# Side-chain swaps in a nanobody against a Fur family regulator

The target is an archaeal Fur family transcriptional regulator.

Target sequence: MKYTNQRIEILEFLKEFDGHPTVDDVYEGVRKKLTRISKATVYNNLRFLAEKGLIKDVNIKGVSRFEANLVPHHHIICIGCGRISDYESEELTDYSLKIAGDIEGFEVETTDTNFYGFCKECKED

Starting nanobody sequence: QLQLVESGGGLVQAGGSMRLSCAASRNVTNDVVGWHRQAPGKQRELVAKIVKDLTYYADSVKGRFTISRDNTKNTVYLQMNSLKVEDTAVYYCAALDLELDIDYWGQGTQVTVSS

Here is the predicted structure of the unmutated complex.
Amino acid sequence: MKYTNQRIEILEFLKEFDGHPTVDDVYEGVRKKLTRISKATVYNNLRFLAEKGLIKDVNIKGVSRFEANLVPHHHIICIGCGRISDYESEELTDYSLKIAGDIEGFEVETTDTNFYGFCKECKED
Amino acid sequence: QLQLVESGGGLVQAGGSMRLSCAASRNVTNDVVGWHRQAPGKQRELVAKIVKDLTYYADSVKGRFTISRDNTKNTVYLQMNSLKVEDTAVYYCAALDLELDIDYWGQGTQVTVSS
């Protein structure tokens, strides 16, 4: 099962990866086991997995990054160095969904928030 | 073709435990098998899923529910501990065939948690 094996290997990589890999990062990671896989095939599998809700596509400034964590969470993005970190706040998620309950004709499934700023290293420079 | 049959639902007191079973008509180790639930008037939501040795949980059940698979019986289980009234729902087993991109659904089993 060709696609099944490729898709499982990508899921396993994303589960183990510390951070938010790009297509290139995923490709370099999975090619160690899938030695003949193309970058285009990795991208198509990532799209498939995201469309099926098995991973998230975190698009920041036009660059897609991927993660296996499906629990609603937020991101802290350093404008200076581009570092992305996870930020978990049930309070923020719950409050956002509460406010979204007032949106007419739309049923909200999930929410997340991007916080843009400067990390300590970049702020001190 | 894949058939999924849920069992194990029923009535349980809050704080109690219950195990749901999803019997598959073939081996599902390489399929994404999961449990979804739908409370009255609410959307169906993912509870947990398993593929190979990878497991995923909704935040609302993490630490209380455990998904597992017995490949000798082609059965996926959901062990539900520390049950709350808000866990009351119809629980559906679902599987995604990662090769064919086909979703399969069971008929559902009712779980009712009384206070």

All structures and binding effects described here are predicted by computer, not measured in a laboratory.

## CDR3 and its neighbouring loops

Q: Is the binder swap Asp103Pro expected to raise or lower affinity?

A: It is expected to lower it, so the starting design remains the parent sequence, on which new candidates are built. Binder Asp103 only grazes target Lys52, and proline makes no lasting contact. Proline may distort the base of CDR3, or the lost negative charge may matter near that lysine.

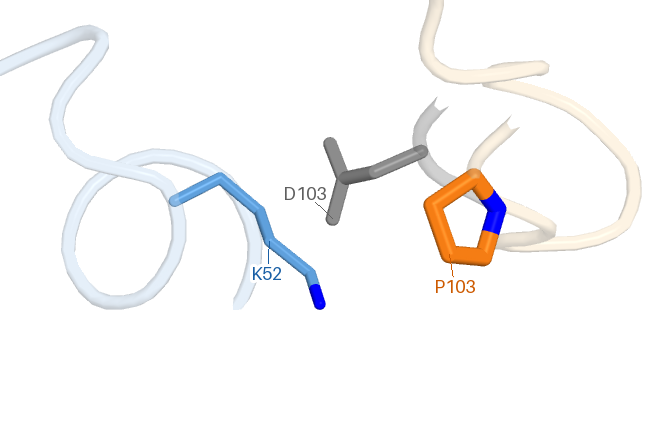
Asp103Pro beside target Lys52, with the old side chain in gray, the new one in orange and the target in blue. Throughout, dashed lines are the polar contacts of just the one model drawn; a bond that most other predictions lack is treated as absent in the text.

Q: Is Glu99Ile + Asp101Asn + Asp103Thr predicted to outperform the parent sequence in binding?

A: No, it is predicted to do far worse, and cannot be placed reliably on the target. In the parent, binder Glu99 hydrogen-bonds to the backbone of target Lys2, Tyr3 and Thr4, while binder Asp101 forms a salt bridge with target Lys52. Stripping these acids from CDR3 plausibly removes its anchors, though their effects cannot be separated here.

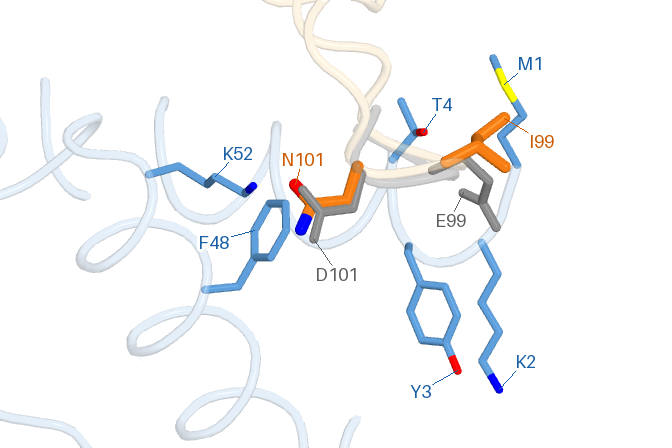
Glu99Ile and Asp101Asn overlaid on the parent pose, with target Met1 to Thr4, Phe48 and Lys52.

Q: With Thr55Asp + Leu98Trp + Glu99Phe, does the modelled binder hold on any differently?

A: Yes, its predicted hold is far weaker, with no dependable pose. In the parent, the backbone of binder Thr55 bonds to target Lys15, and binder Leu98 rests against target Thr4 and Ile8. The new rings may crowd CDR3, and phenylalanine cannot accept hydrogen bonds as glutamate does.

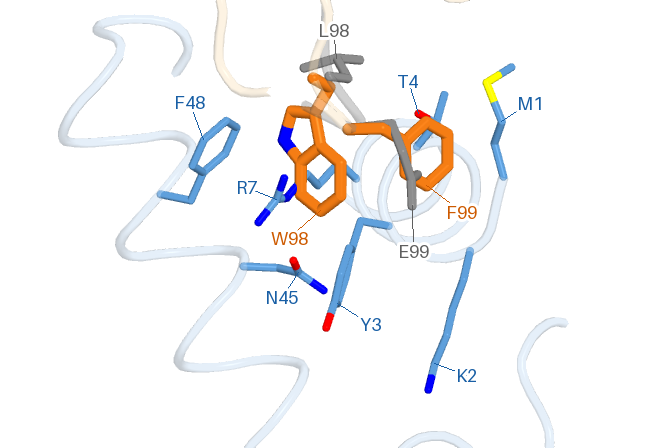
Leu98Trp and Glu99Phe overlaid on the parent pose, with target Met1 to Thr4, Arg7, Asn45 and Phe48.

Q: Is Leu98Ile expected to enhance or reduce affinity?

A: It is expected to reduce it. Isoleucine keeps the backbone hydrogen bond to target Arg7 and the contact with Ile8, but leaves Thr4 to lean on Arg7 and Phe48. Binder Asn30, Val51 and Leu54 also lose contact with target Thr4, Ile8 and Glu12, respectively. Branching closer to the backbone may nudge the surrounding loops out of place.

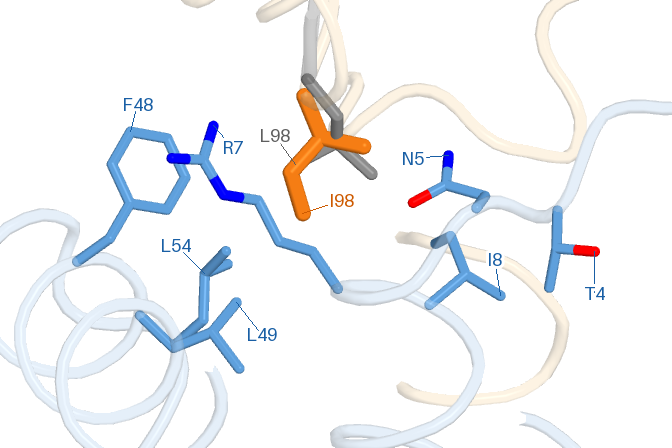
Leu98Ile among target residues including Thr4, Arg7, Ile8 and Phe48.

Q: Is it correct to say that Val32Leu + Tyr56Leu + Leu96Arg beats the parent sequence in predicted binding?

A: No, it falls far behind, and its placement is uncertain. In the parent, binder Val32 in CDR1 touches target Leu54, binder Tyr56 in CDR2 skims the same area, and binder Leu96 lies against target Lys52. Arginine beside that lysine could be repelled, but any of the swaps may contribute.

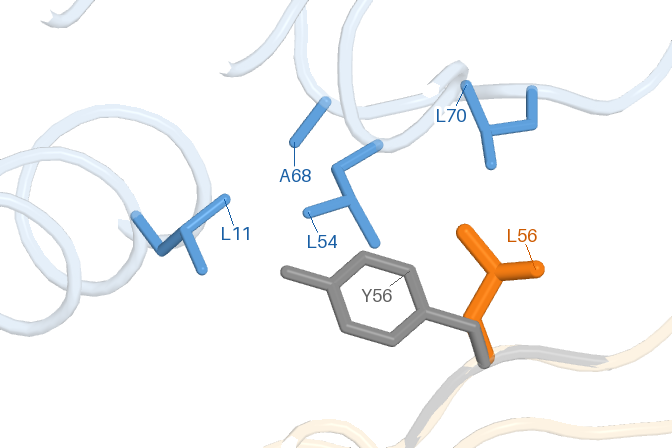
Tyr56Leu overlaid on the parent pose, with target Leu11, Leu54, Ala68 and Leu70.

Q: Does Val51Leu + Leu98Trp + Glu99Tyr change the binder's computed grip?

A: Yes, it is computed to be much weaker, and no trustworthy pose emerges. Binder Val51 and Leu98 both meet target Ile8 in the parent. Enlarging them may overfill that space, while tyrosine removes the carboxylate that binds the target's N-terminal backbone.

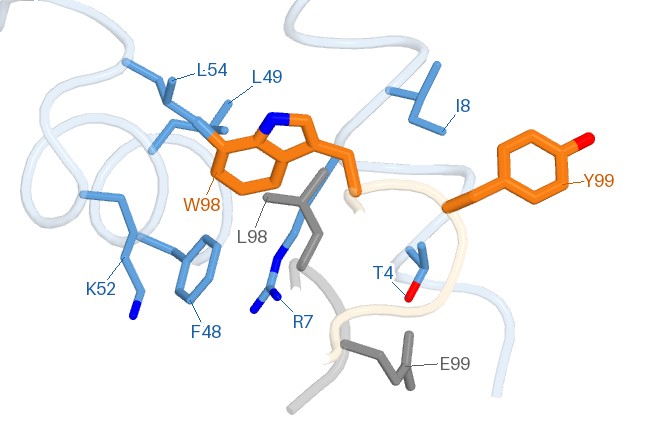
Leu98Trp and Glu99Tyr with target residues including Thr4, Arg7, Ile8 and Phe48.

## The CDR2 face

Q: Is Tyr57Thr expected to be affinity-enhancing or affinity-reducing?

A: It is expected to be neither, and the swap is not kept. Binder Tyr57 only brushes target Val71, and threonine finds no steady partner, although binder Leu98 gains contact with target Phe48. The ring at position 57 appears to contribute little.

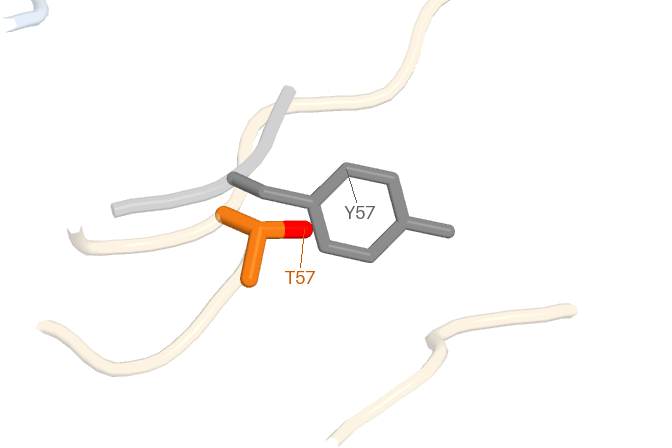
Tyr57Thr, with no target residue near enough to be drawn.

Q: Is Lys49Asn predicted to bind the target better than the parent sequence?

A: Yes, it is predicted to bind better, and it becomes the parent sequence. Binder Lys49 hydrogen-bonds to the backbone of target Gly53 and sits against target Leu54, whereas asparagine hardly reaches that leucine. These lost contacts do not explain the gain. Possibly a shorter, uncharged side chain is easier to bury beside this hydrophobic surface.

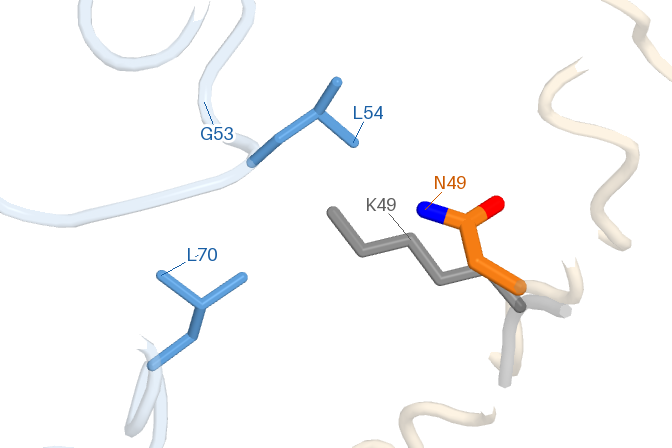
Lys49Asn with target Gly53, Leu54 and Leu70.

## Around the target's N-terminus, Phe48 and Lys52

Q: If we swap in Val32Phe + Lys52Tyr + Leu98Trp, does the predicted hold change?

A: Yes, it drops sharply, leaving no reliable model of the complex. In the parent, binder Val32 meets target Leu54, while binder Lys52 and Leu98 meet target Ile8. Aromatic rings may be too bulky for these sites, though no single swap can be blamed.

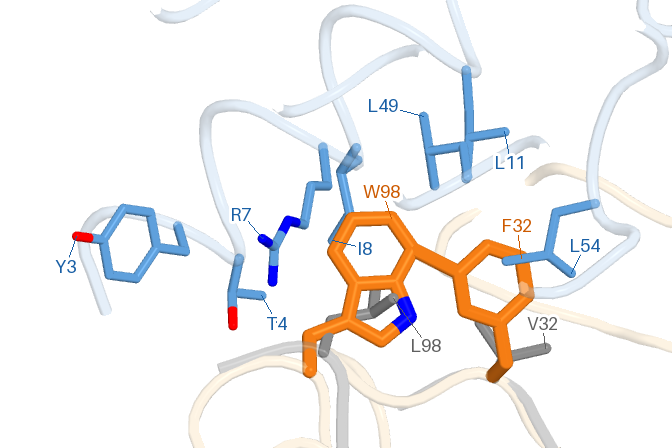
Leu98Trp and Val32Phe overlaid on the parent pose, with target residues including Thr4, Arg7, Ile8 and Leu54.

Q: Is Asn30Gly + Leu98Val + Glu99Met expected to strengthen or weaken binding?

A: It is expected to weaken it greatly, and the pose is unresolved. Binder Asn30 in CDR1 touches target Met1, Thr4 and Ile8 in the parent. Glycine there and valine at 98 offer less packing surface, and methionine is a poor substitute for a hydrogen-bonding carboxylate.

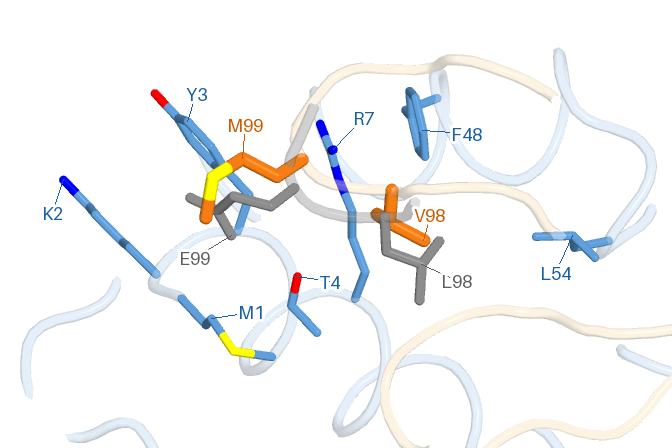
Glu99Met and Leu98Val overlaid on the parent pose, with target Met1 to Thr4, Arg7, Phe48 and Leu54.

Q: Does Val51Phe + Leu96Trp + Glu99Gln outperform the parent sequence in modelled binding?

A: No, it underperforms by a wide margin, without a convincing pose. Glutamine keeps glutamate's shape but lacks its charge, which probably suits the backbone NH groups where the target's first helix begins. The large rings facing target Ile8 and Lys52 could equally be responsible.

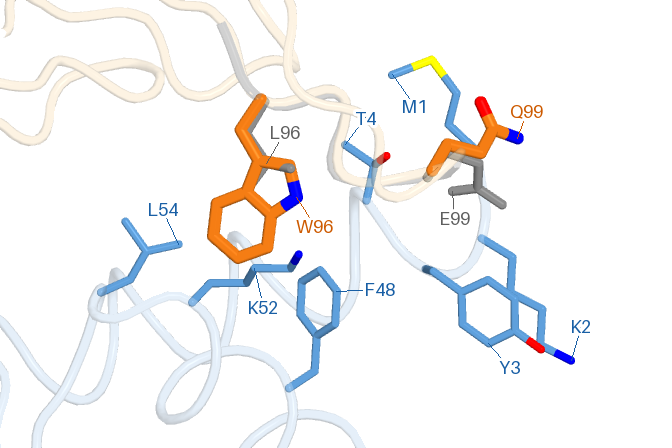
Glu99Gln and Leu96Trp overlaid on the parent pose, with target Met1 to Thr4, Phe48, Lys52 and Leu54.

Q: With Tyr56Trp + Leu96Glu + Leu98Gln, is the binder predicted to hold on any differently?

A: Yes, it is predicted to lose much of its hold, and its position becomes uncertain. In this parent, binder Tyr56 rests on target Leu70, and the CDR3 leucines cover target Lys52, Thr4 and Ile8. Glutamate could in principle pair with that lysine, but lost hydrophobic packing or the larger ring may outweigh any benefit.

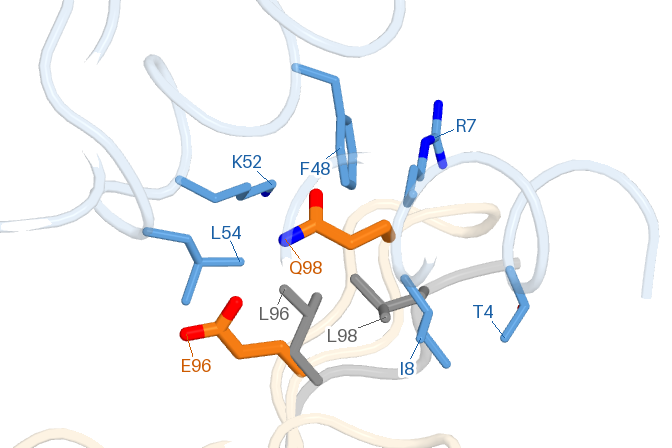
Leu98Gln and Leu96Glu overlaid on the parent pose, with target residues including Thr4, Ile8, Phe48 and Lys52.

Q: Should we expect Asn30Trp + Tyr56Val + Glu99Met to raise or lower affinity?

A: The prediction is a large drop, with no pose to rely on. The swaps alter binder residues that meet target Ile8, Leu70 and the N-terminal backbone, respectively. Every candidate lacking binder Glu99 has fared far worse, which suggests an anchoring role, although each also carries other swaps.

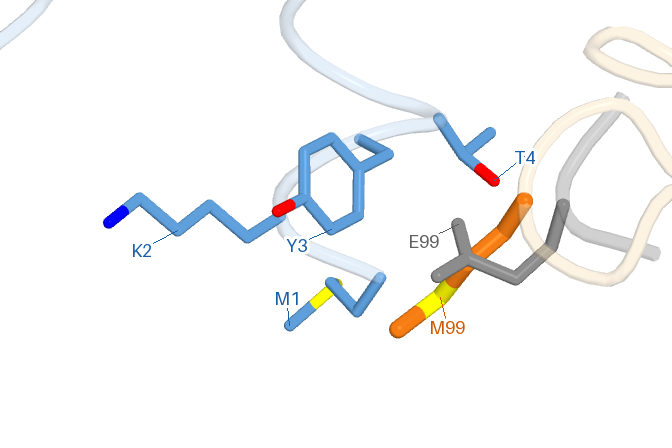
Glu99Met with target Met1, Lys2, Tyr3 and Thr4.

Q: Is Asp101Ile computed to bind better than the parent sequence?

A: No, it is computed to bind far worse. Isoleucine keeps the contact with target Phe48 and adds target Arg7, but loses the salt bridge to target Lys52. Binder Asp59 also moves away from the like charge of target Glu90. Neither this relief nor the added packing compensates, suggesting that the salt bridge matters greatly.

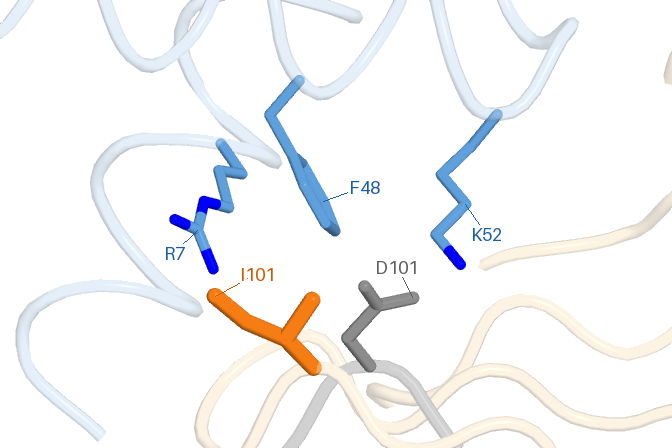
Asp101Ile with target Arg7, Phe48 and Lys52.

Q: Does Leu96Phe alter how well the modelled binder holds the target?

A: Yes, its predicted hold is much poorer. Phenylalanine still touches target Lys52 and also reaches Phe48. However, binder Thr55 loses its backbone hydrogen bond to target Lys15, and binder Asp59 leaves target Val71. The ring may tilt the binder, gaining a local contact at the expense of distant ones.

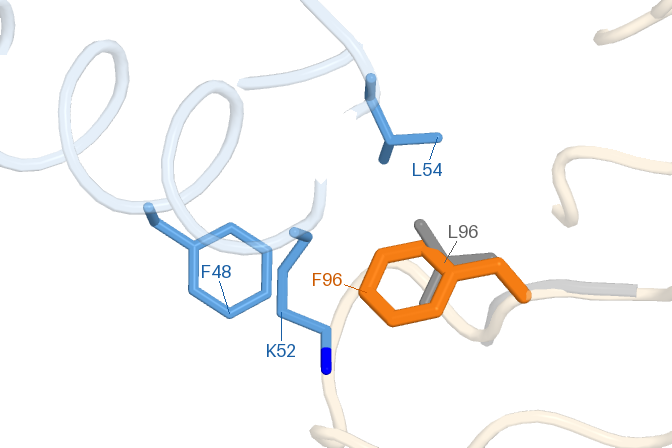
Leu96Phe with target Phe48, Lys52 and Leu54, the parent binder overlaid on the new pose.

## CDR2 near target Leu70, Val71 and Lys15

Q: Is Asn49Thr + Tyr56Ala + Tyr57Asp expected to enhance or reduce affinity?

A: It is expected to enhance it, and this candidate becomes the parent sequence. Binder Thr49 sits against target Leu70 and hydrogen-bonds to its backbone. Binder Ala56 meets target Val71 instead of Leu70, while Asp57, like the tyrosine it replaces, only grazes that valine.

In the binder framework, Gln43 gains contact with target Ala100 and Val108, and Arg44 forms a salt bridge with target Glu109. Binder Asp59 leaves target Val71 and the like-charged Glu90, and binder Thr55 loses its bond to target Lys15. Smaller side chains may let this face settle differently, but no swap can be credited alone.

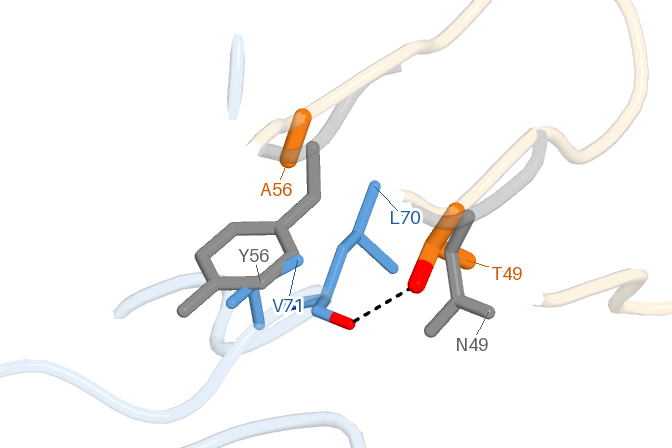
Tyr56Ala and Asn49Thr with target Leu70 and Val71, the earlier binder overlaid on the new pose.

Q: Is it correct to say that Thr55Tyr outperforms the parent sequence in predicted binding?

A: No, it does far worse and yields no dependable pose, so it is dropped. Binder Thr55 now only brushes target Lys15, so its contacts do not explain a loss this large. Threonine may help maintain the shape of CDR2.

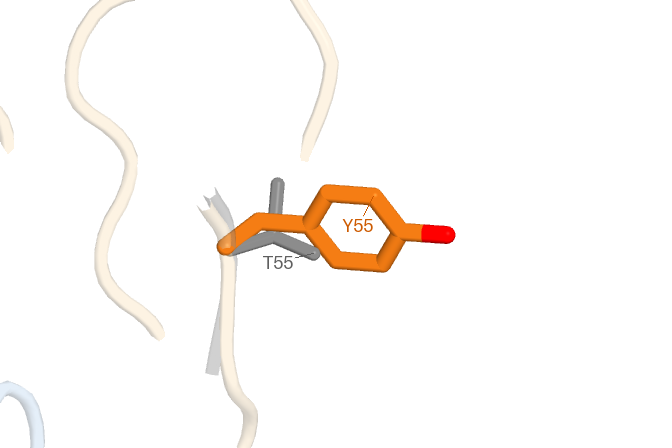
Thr55Tyr overlaid on the parent pose, with no target residue close enough to show.

## The whole interface

The best design carries Lys49Thr + Tyr56Ala + Tyr57Asp relative to the start. It is predicted to bind far better, with a confidently modelled interface.

Final sequence: QLQLVESGGGLVQAGGSMRLSCAASRNVTNDVVGWHRQAPGKQRELVATIVKDLTADADSVKGRFTISRDNTKNTVYLQMNSLKVEDTAVYYCAALDLELDIDYWGQGTQVTVSS

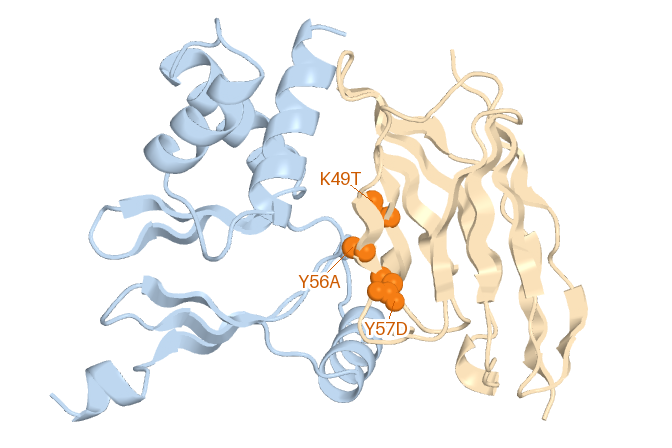
The final complex, with the target in pale blue, the binder in pale orange and the side chains changed from the start as orange spheres.

The predictions favor leaving CDR3 intact. Single swaps support aspartate at binder position 101, paired with target Lys52, and leucine over phenylalanine at 96 and over isoleucine at 98. Glutamate at 99 appears to anchor the target's N-terminal backbone, though it is only tested alongside other swaps.

Around CDR2, they favor a short, uncharged polar residue at binder position 49, with the best result from Thr49, Ala56 and Asp57 together facing target Leu70 and Val71. Binder Asn30, Val51 and Leu54 continue to cover the target's first helix, and threonine is preferred to tyrosine at 55. In the final model, binder framework residues Arg44, Lys62 and Lys84 pair with target Glu109, Glu88 and Glu90, respectively, although no swap tests them.

The predictions disfavor removing CDR3's acids, placing proline at 103, and combinations that load the contact loops with aromatic rings. Extra local packing is not favored when it comes with the loss of the CDR3 salt bridge or with poorer contact across the neighbouring loops.